Reshaping an antibody interface against Arabidopsis DJ1C

A lysine on a short helix stood out at this site on protein DJ-1 homolog C (DJ1C) from Arabidopsis thaliana, because both chains of the starting antibody Fv reached it. Whether a swap raised, lowered or preserved binding was judged by computation, and the structures were likewise computed, not measured.

Target: KKVLVPIGYGTEEIEAVVLVDVLRRAGADVTVASVEQKLEVEGSSGTRLLADVLISKCADQVYDLVALPGGMPGAVRLRDCEILEKIMKRQAEDKRLYGAISMAPAITLLPWGLLTRKRTTGHPAFFGKLPTFWAVKTNIQISGELTTSRGPGTSFQFALSLAEQLF

Starting Fv: VH: EVQLVQSGAEVKKPGASVKVSCKASGYTFTSYYIHWVRQAPGQGLEWIGGINPSGGYTFYRRKFQGRVTMTADTSTSTVYMELSSLRSEDTAVYYCAREPYYDSAWDYWGQGTLVTVSS VL: DVQVTQSPSSLSASVGDRVTITCRSSQSLLYSSGKTYLSWYLHKPGKAPQLLIYEVSNRFSGVPDRFSGSGSGTDFTLTISSLQPEDFATYYCQQYYETPYTFGQGTKVEIK

Modelled complex:
């Protein structure tokens, strides 16, 4: 099972590292990809993370899961990555699994049009930006191929839910 | 003086495997990606995939996924590309090339290795 | 996949001629950073390919001034202002915006 976890400047370290660690322990082939111009990126709390590869090298790959950490400005950095947007739109179109935690549902997925008619949750501070009739306040929300979650405190539950769906 | 020196020509039968080496010198081996490109007779250049020697992360063109394996040996500064289940259309000159900076063009290339697949 | 298409496939020219080769991409190669990911290579039989131009218009180290690149977005040009005997070769453009990395089909420049 191939998994993509993109990261950028200001990515929430807990959300990213928990995703990677849990999914790798479950047996997934996890690629950490930087959306910046280098492999080393600083997370939202100053932790330096080293990606496996730049996102440009992931463009033609097929992933069983793409999982987006949040963080500020991490979610914005992901939103503004044209290659990642293309990957995610292809993921949704092919009905393959994707997930977003914390700020990523509202900041990253919503502008890409990937929340249309999907029940979603997200970070409390950004919950109001989600479509009113589709927004829910659960720790984990699964809506078809999309899984969303709230923040660092739900990172473990989020990663385990994705692992269960992959296997 | 950056150099990429490849192993010698190979002749193989259909269904066999080939492993081509690319030995790097004159730079910090683990700081730069290595790509593999081939050219079949009368054809243009075709990218196969690449490897980050630091940690061994690989990325392959989809048509080669499942048939190609790239590895790096940091103790000898050597990258290997193995292509399995060979067919006659795999006859080509195989080149390694260095990506010297993130998302840069490829500045130094190996001399090429002819792989001939014939019965 | 991003495709790049060269024109012409071959040409015949004399030493001293001005040669122009074009490359067209199926999508823009301009990234949000402002960089455009198009390069040009020279390839002679029995030799390794050689990088000539990167990021559209930047000459690689040691490449003579007679080689120049231009273009934007999807349309690019390699120009050799005064062809020399060592310039008879096949020229390839390459996009390196995203994988799979793709080359044009090549333009063979032959002696007239």
């Amino acid at each position: 099972k191939k998994v993509l976890v993109p990261i950028g400047y200001g990515t929430e370290e807990i959300e990213a590292v928990v995703l990677v660690d849990v999914l790798r322990r479950a047996g997934a082939d996890v690629t950490v990809a930087s959306v910046e111009q280098k492999l080393e990126v600083e997370g939202s709390s100053g932790t330096r993370l080293l990606a496996d590869v730049l996102i440009s090298k992931c463009a033609d790959q097929v992933y069983d899961l793409v999982a987006l950490p949040g963080g500020m400005p991490g979610a914005v950095r992901l939103r503004d990555c044209e290659i990642l947007e293309k990957i995610m739109k292809r993921q949704a179109e092919d009905k393959r699994l994707y997930g977003a935690i914390s700020m990523a549902p509202a900041i990253t997925l919503l502008p890409w049009g990937l929340l249309t008619r999907k029940r979603t949750t997200g970070h409390p501070a950004f919950f109001g930006k989600l479509p009113t009739f589709w927004a829910v306040k659960t720790n984990i929300q699964i809506s078809g191929e999309l899984t969303t979650s709230r923040g660092p405190g739900t990172s473990f539950q989020f990663a385990l839910s994705l692992a269960e769906q992959l296997f | 003086e950056v150099q990429l020196v490849q192993s010698g020509a190979e002749v193989k039968k259909p269904g066999a495997s080939v492993k081509v080496s690319c030995k790097a010198s004159g730079y910090t081996f683990t700081s730069y990606y290595i790509h593999w490109v081939r050219q079949a007779p009368g054809q243009g250049l075709e990218w196969i995939g690449g490897i980050n020697p630091s940690g061994g992360y690989t990325f392959y063109r989809r048509k080669f996924q499942g048939r190609v394996t790239m590895t790096a040996d940091t103790s000898t500064s050597t990258v290997y590309m193995e292509l399995s289940s060979l067919r006659s259309e795999d006859t080509a000159v195989y080149y390694c090339a260095r990506e010297p900076y993130y998302d840069s063009a490829w500045d130094y290339w190996g001399q090429g290795t002819l792989v001939t697949v014939s019965s | 996949d991003v495709q790049v298409t060269q024109s012409p496939s071959s040409l015949s020219a004399s030493v001293g001629d001005r040669v122009t080769i074009t490359c067209r991409s199926s999508q823009s190669l301009l990234y949000s950073s402002g960089k455009t990911y198009l390069s040009w290579y020279l390839h002679k039989p029995g030799k390794a390919p050689q990088l000539l131009i990167y990021e559209v218009s930047n000459r690689f180290s040691g490449v003579p001034d007679r080689f120049s690149g231009s273009g934007s977005g999807t349309d690019f040009t390699l120009t050799i202002s005064s062809l020399q005997p060592e310039d008879f070769a096949t020229y390839y453009c390459q996009q390196y915006y995203e994988t799979p990395y793709t080359f044009g089909q090549g333009t063979k420049v032959e002696i007239k």

H: and L: mark the antibody's heavy and light chains, each numbered sequentially, and unprefixed residues belong to the target. That lysine, Lys57, formed salt bridges with H:Glu99 and H:Asp103. Each mutant was built on and compared with the best design so far, called the reference.

The first mutant, H:G55K/H:A105G, replaced two residues with no lasting target contact. Compared with the start, it produced tighter predicted binding and became the reference. In CDR-H2, H:Lys55 lay against Leu50 and formed a salt bridge with Asp52, while H:Gly105 in CDR-H3 stayed off the target. H:Tyr33 and H:Asn52 gained hydrogen bonds to the target backbone, so the loops may have settled better, although neither swap could be credited alone.

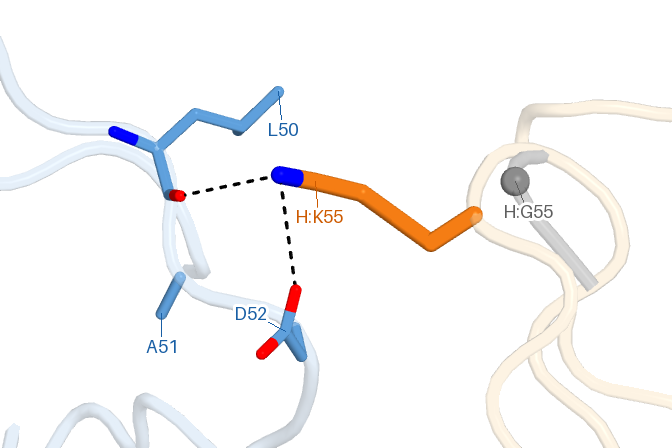
H:G55K near Leu50 and Asp52, with the old residue gray, the new one orange and the target blue. Only one of the repeated predictions is pictured each time, with dashes for its possible hydrogen bonds; the text follows the consensus of the predictions, so the two can differ.

H:K55S/H:Y57W replaced that new lysine and a nearby tyrosine, both touching Asp52. With these swaps introduced, binding was predicted to weaken. The serine only grazed Asp52, while the tryptophan spread across Val30, Thr31, Asp52 and Val53 and hydrogen-bonded to Thr31. The larger ring may have fitted poorly despite its wider reach.

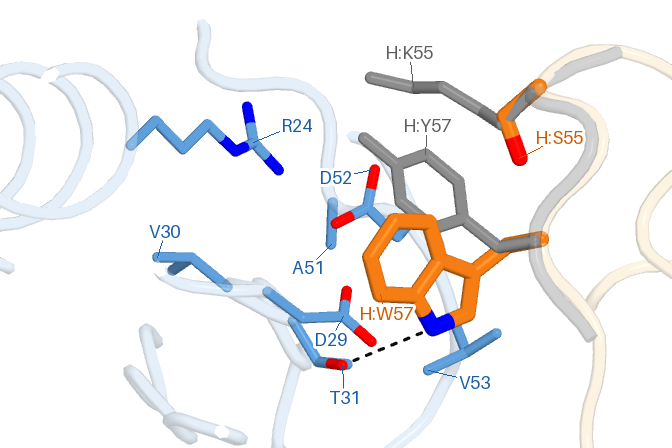
H:K55S/H:Y57W with Val30, Thr31, Asp52 and Val53.

H:K55S/L:S32G paired the same lysine swap with replacement of a CDR-L1 serine that brushed Asp80. Modeling suggested that the antibody retained its affinity, and the reference stood. H:Ser55 hardly reached Asp52 and L:Gly32 held no contact, suggesting that the salt bridge to Asp52 was dispensable.

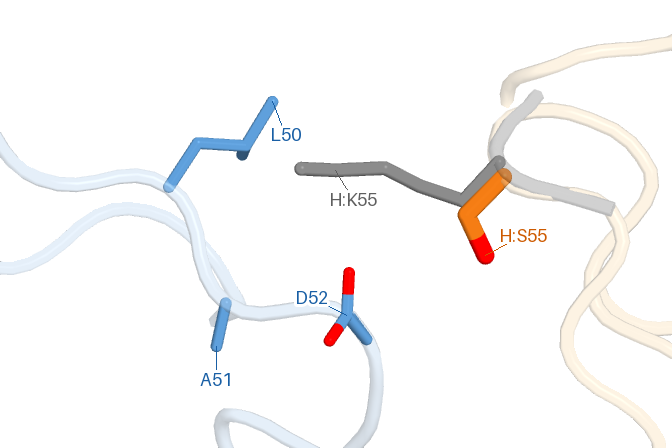
H:K55S beside Leu50, Ala51 and Asp52.

H:Y57R/L:K35E changed the tyrosine resting on Asp52 and a lysine skimming Gln37. The predicted outcome for target engagement was a loss. H:Arg57 formed salt bridges with Asp29 and Asp52 but approached Arg24, and H:Lys55 lost its own bridge. L:Glu35 remained peripheral. Crowded positive charges may have outweighed the new pairings.

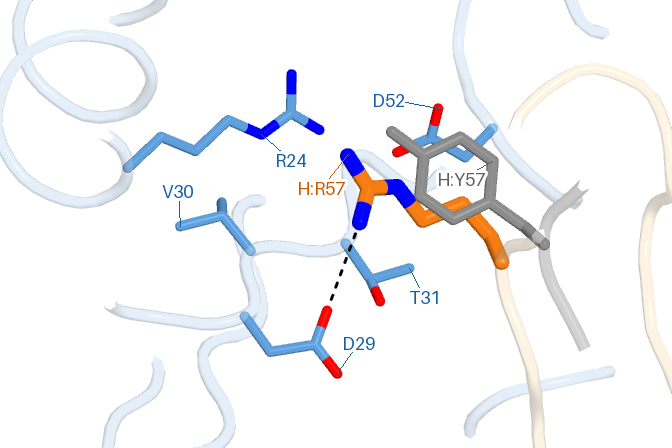
H:Y57R among Arg24, Asp29 and Asp52.

H:K55S/H:P100D replaced the lysine paired with Asp52 and a CDR-H3 proline without steady target contact. It produced far looser computed binding than the reference. H:Ser55 hydrogen-bonded to the Asp52 backbone and H:Asp100 found no target partner, while H:Asp103 lost both Ser56 and Lys57. Since H:K55S had been tolerated before, the likelier cause was losing a proline that shaped the loop, or adding charge there.

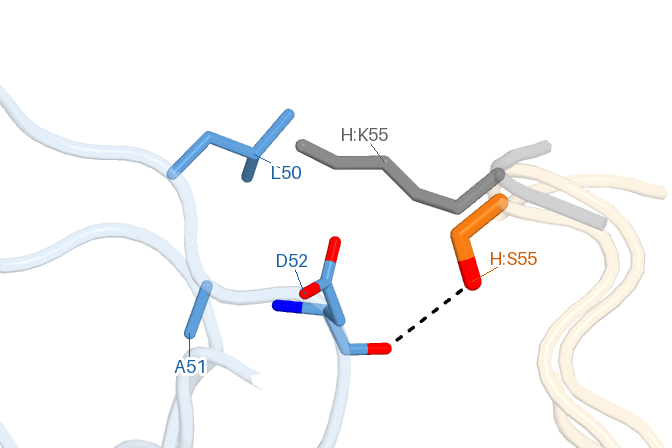
H:K55S with Leu50, Ala51 and Asp52.

H:K55S/L:S32Q again changed the lysine on Asp52 and the serine near Asp80. With this pair introduced, predicted binding improved slightly, giving a new reference. H:Ser55 made only glancing contact, but L:Gln32 rested on Cys81 and hydrogen-bonded to its backbone. The earlier glycine mutant differed only here, so glutamine's reach plausibly supplied the small gain.

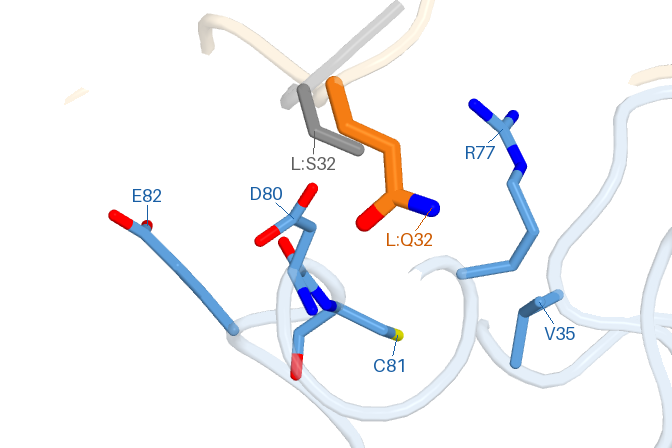
L:S32Q near Asp80, Cys81 and Glu82.

H:S104A/L:Q32S altered a CDR-H3 serine lying off the target and the glutamine on Cys81. In the model, affinity was retained, and the reference stayed. H:Ala104 made no stable contact, whereas L:Ser32 hydrogen-bonded to Glu82, perhaps compensating for the lost Cys81 bond.

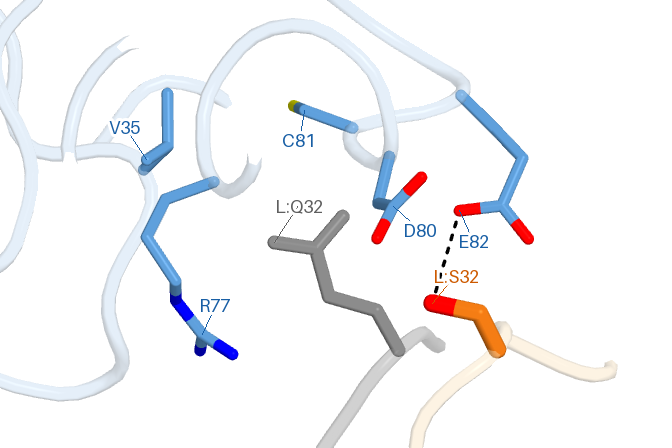
L:Q32S near Cys81 and Glu82.

L:Q32N/L:S33E shortened that glutamine and replaced a serine grazing Gln37. The expected outcome for engagement was essentially no change, and neither swap was kept. L:Asn32 only brushed Asp80 through Glu82, and L:Glu33 had no steady partner. The Cys81 bond therefore seemed to be worth little.

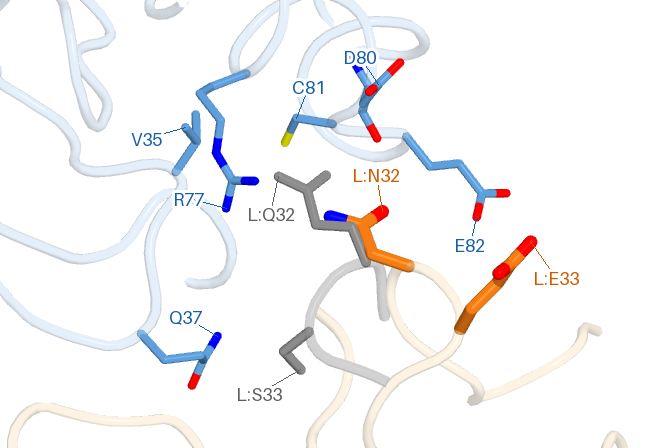
L:Q32N/L:S33E with Gln37, Asp80, Cys81 and Glu82.

L:Q32S/L:E55Y changed the glutamine on Cys81 and a CDR-L2 glutamate with no persistent target contact. Against the reference, it produced much looser predicted binding. L:Ser32 and L:Tyr55 scarcely met Asp80 and Gln37, respectively, while H:Tyr57 lost Thr31 and Asp52, and H:Asp103 lost Ser56. Serine had been tolerated, so the new tyrosine may have shifted the docking, though its own contacts did not explain the drop.

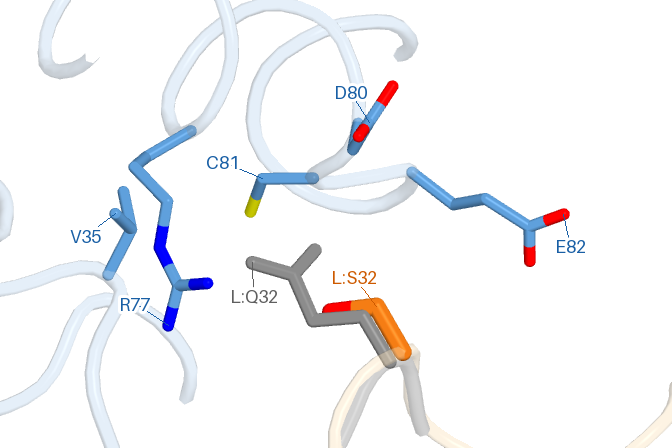
L:Q32S beside Asp80, Cys81 and Glu82.

L:Q27E/L:Y31R replaced a glutamine hydrogen-bonded to Lys86 and a tyrosine that lay on Cys81 and Ile83 and bonded to the Val35 backbone. Once these CDR-L1 swaps were introduced, computed binding improved slightly, and both were carried forward. L:Glu27 formed a salt bridge with Lys86, L:Arg31 made only faint contacts, and L:Gln32 shifted its hydrogen bond to Glu82. Better charge matching was a plausible reason, but neither swap was tested alone.

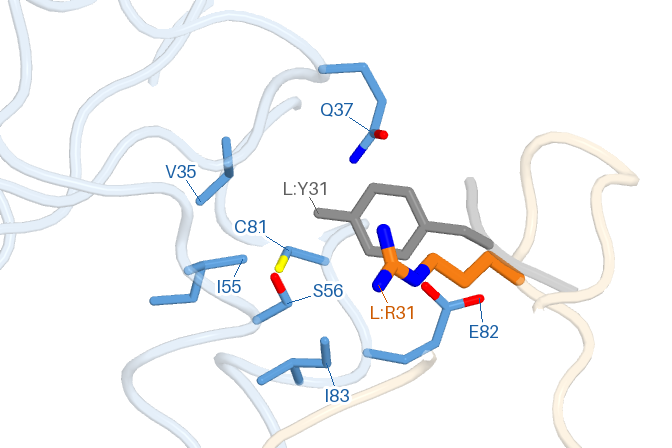
L:Y31R among Val35, Gln37, Glu82 and Ile83.

H:F59D replaced a CDR-H2 phenylalanine lying against Val53 and Lys57. Modeling suggested that the antibody lost a great deal of affinity. No reliable docking emerged, so new contacts could not be assigned. Presumably a short, charged aspartate could not replace a ring covering the valine and the lysine's hydrocarbon stem.

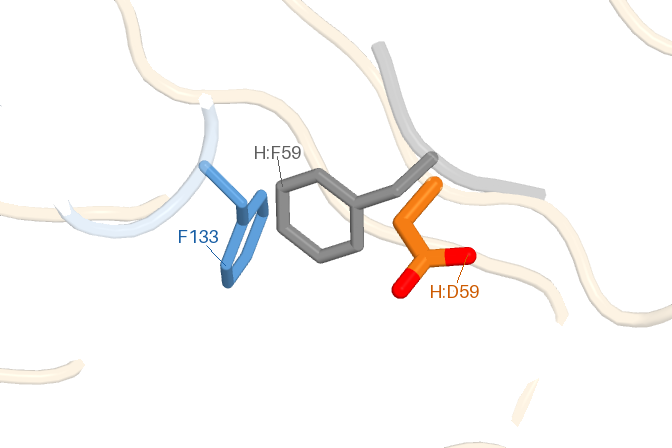
H:F59D with Phe133, the old antibody overlaid on the new pose.

L:E27Q/L:R31Y/L:Q32T changed the glutamate paired with Lys86, the loosely placed arginine and the glutamine on Asp80 and Glu82. The predicted result for engagement was a loss. L:Gln27 and L:Tyr31 recovered their earlier contacts, but L:Thr32 barely reached Asp80. Giving up the salt bridge and the Glu82 contact together may have been responsible.

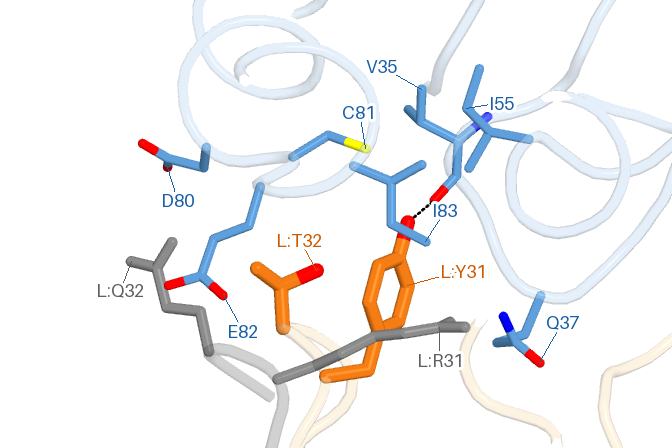
L:R31Y/L:Q32T with Val35, Asp80, Cys81 and Ile83.

H:N52R/L:Q32R/L:Y97K replaced the asparagine bonded to the Asp52 backbone, the glutamine on Asp80 and Glu82, and a CDR-L3 tyrosine on Ile83. It produced far looser predicted binding than the reference. H:Arg52 lay against Leu39, L:Arg32 paired with Asp80 but neared Arg79, and L:Lys97 sat close to Lys86. Repulsion and lost contacts probably both contributed, with no single swap isolated.

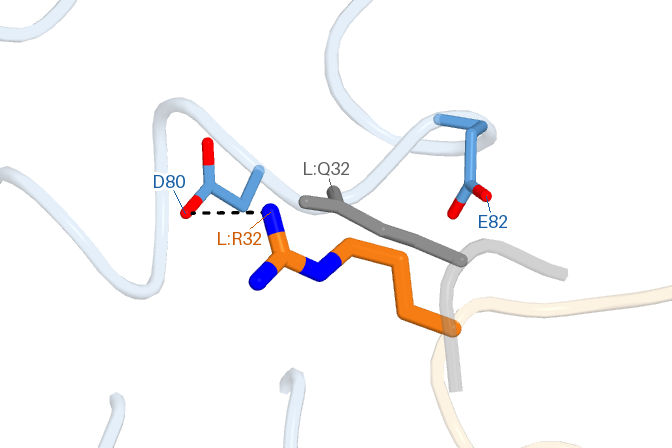
L:Q32R beside Asp80 and Glu82.

H:R61N/L:E27Q/L:Q32S changed a framework arginine brushing Asp60, the glutamate on Lys86 and the glutamine on Asp80 and Glu82. With these introduced, binding was expected to weaken slightly. H:Asn61 had no steady contact and L:Gln27 only grazed Lys86, although L:Ser32 hydrogen-bonded to Glu82 and the Asp80 backbone. The missing salt bridge was a reasonable suspect.

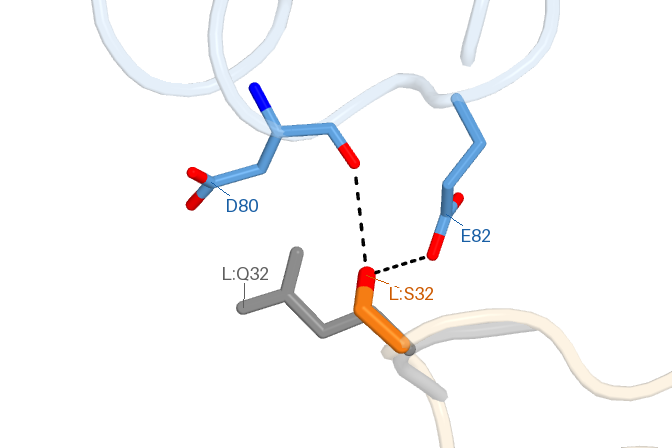
L:Q32S beside Asp80 and Glu82.

The best design overall was thus the reference established by L:Q27E/L:Y31R. It carried H:G55S/H:A105G/L:Q27E/L:Y31R/L:S32Q relative to the start and was predicted to bind far better, with a confidently modeled interface.

Final Fv: VH: EVQLVQSGAEVKKPGASVKVSCKASGYTFTSYYIHWVRQAPGQGLEWIGGINPSSGYTFYRRKFQGRVTMTADTSTSTVYMELSSLRSEDTAVYYCAREPYYDSGWDYWGQGTLVTVSS VL: DVQVTQSPSSLSASVGDRVTITCRSSESLLRQSGKTYLSWYLHKPGKAPQLLIYEVSNRFSGVPDRFSGSGSGTDFTLTISSLQPEDFATYYCQQYYETPYTFGQGTKVEIK

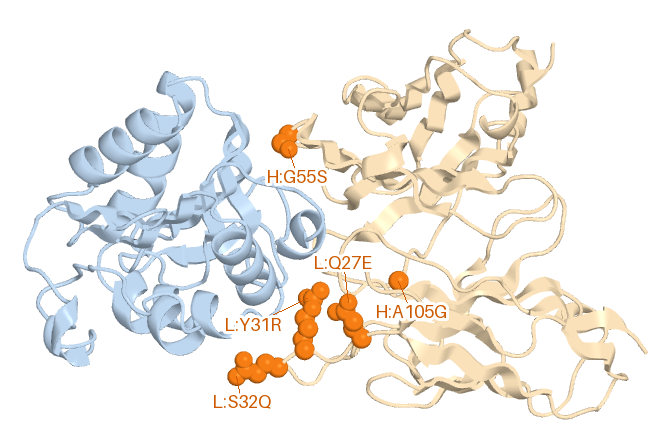
The final complex, with the target pale blue, the antibody pale orange and side chains differing from the start as orange spheres.

The predictions favored keeping Lys57 enclosed, with acids at H:99 and H:103, aromatic rings at H:33, H:59 and L:101, and L:Thr99 bonding to the nearby target backbone. Around that core, they favored tyrosines at H:57, over Thr31 and Asp52, and at L:97, on Ile83. H:Asn52 suited the Asp52 backbone, and acids at L:27 and L:98 complemented Lys86. H:55 accepted serine or lysine, and L:32 took several neutral residues, with at most a slight preference for glutamine. The predictions argued against aspartate at H:59 and, less directly because the swaps came in groups, against tryptophan at H:57, positive charge beside Arg24 or Lys86, and disturbing H:Pro100 or L:Glu55, even though neither steadily touched the target.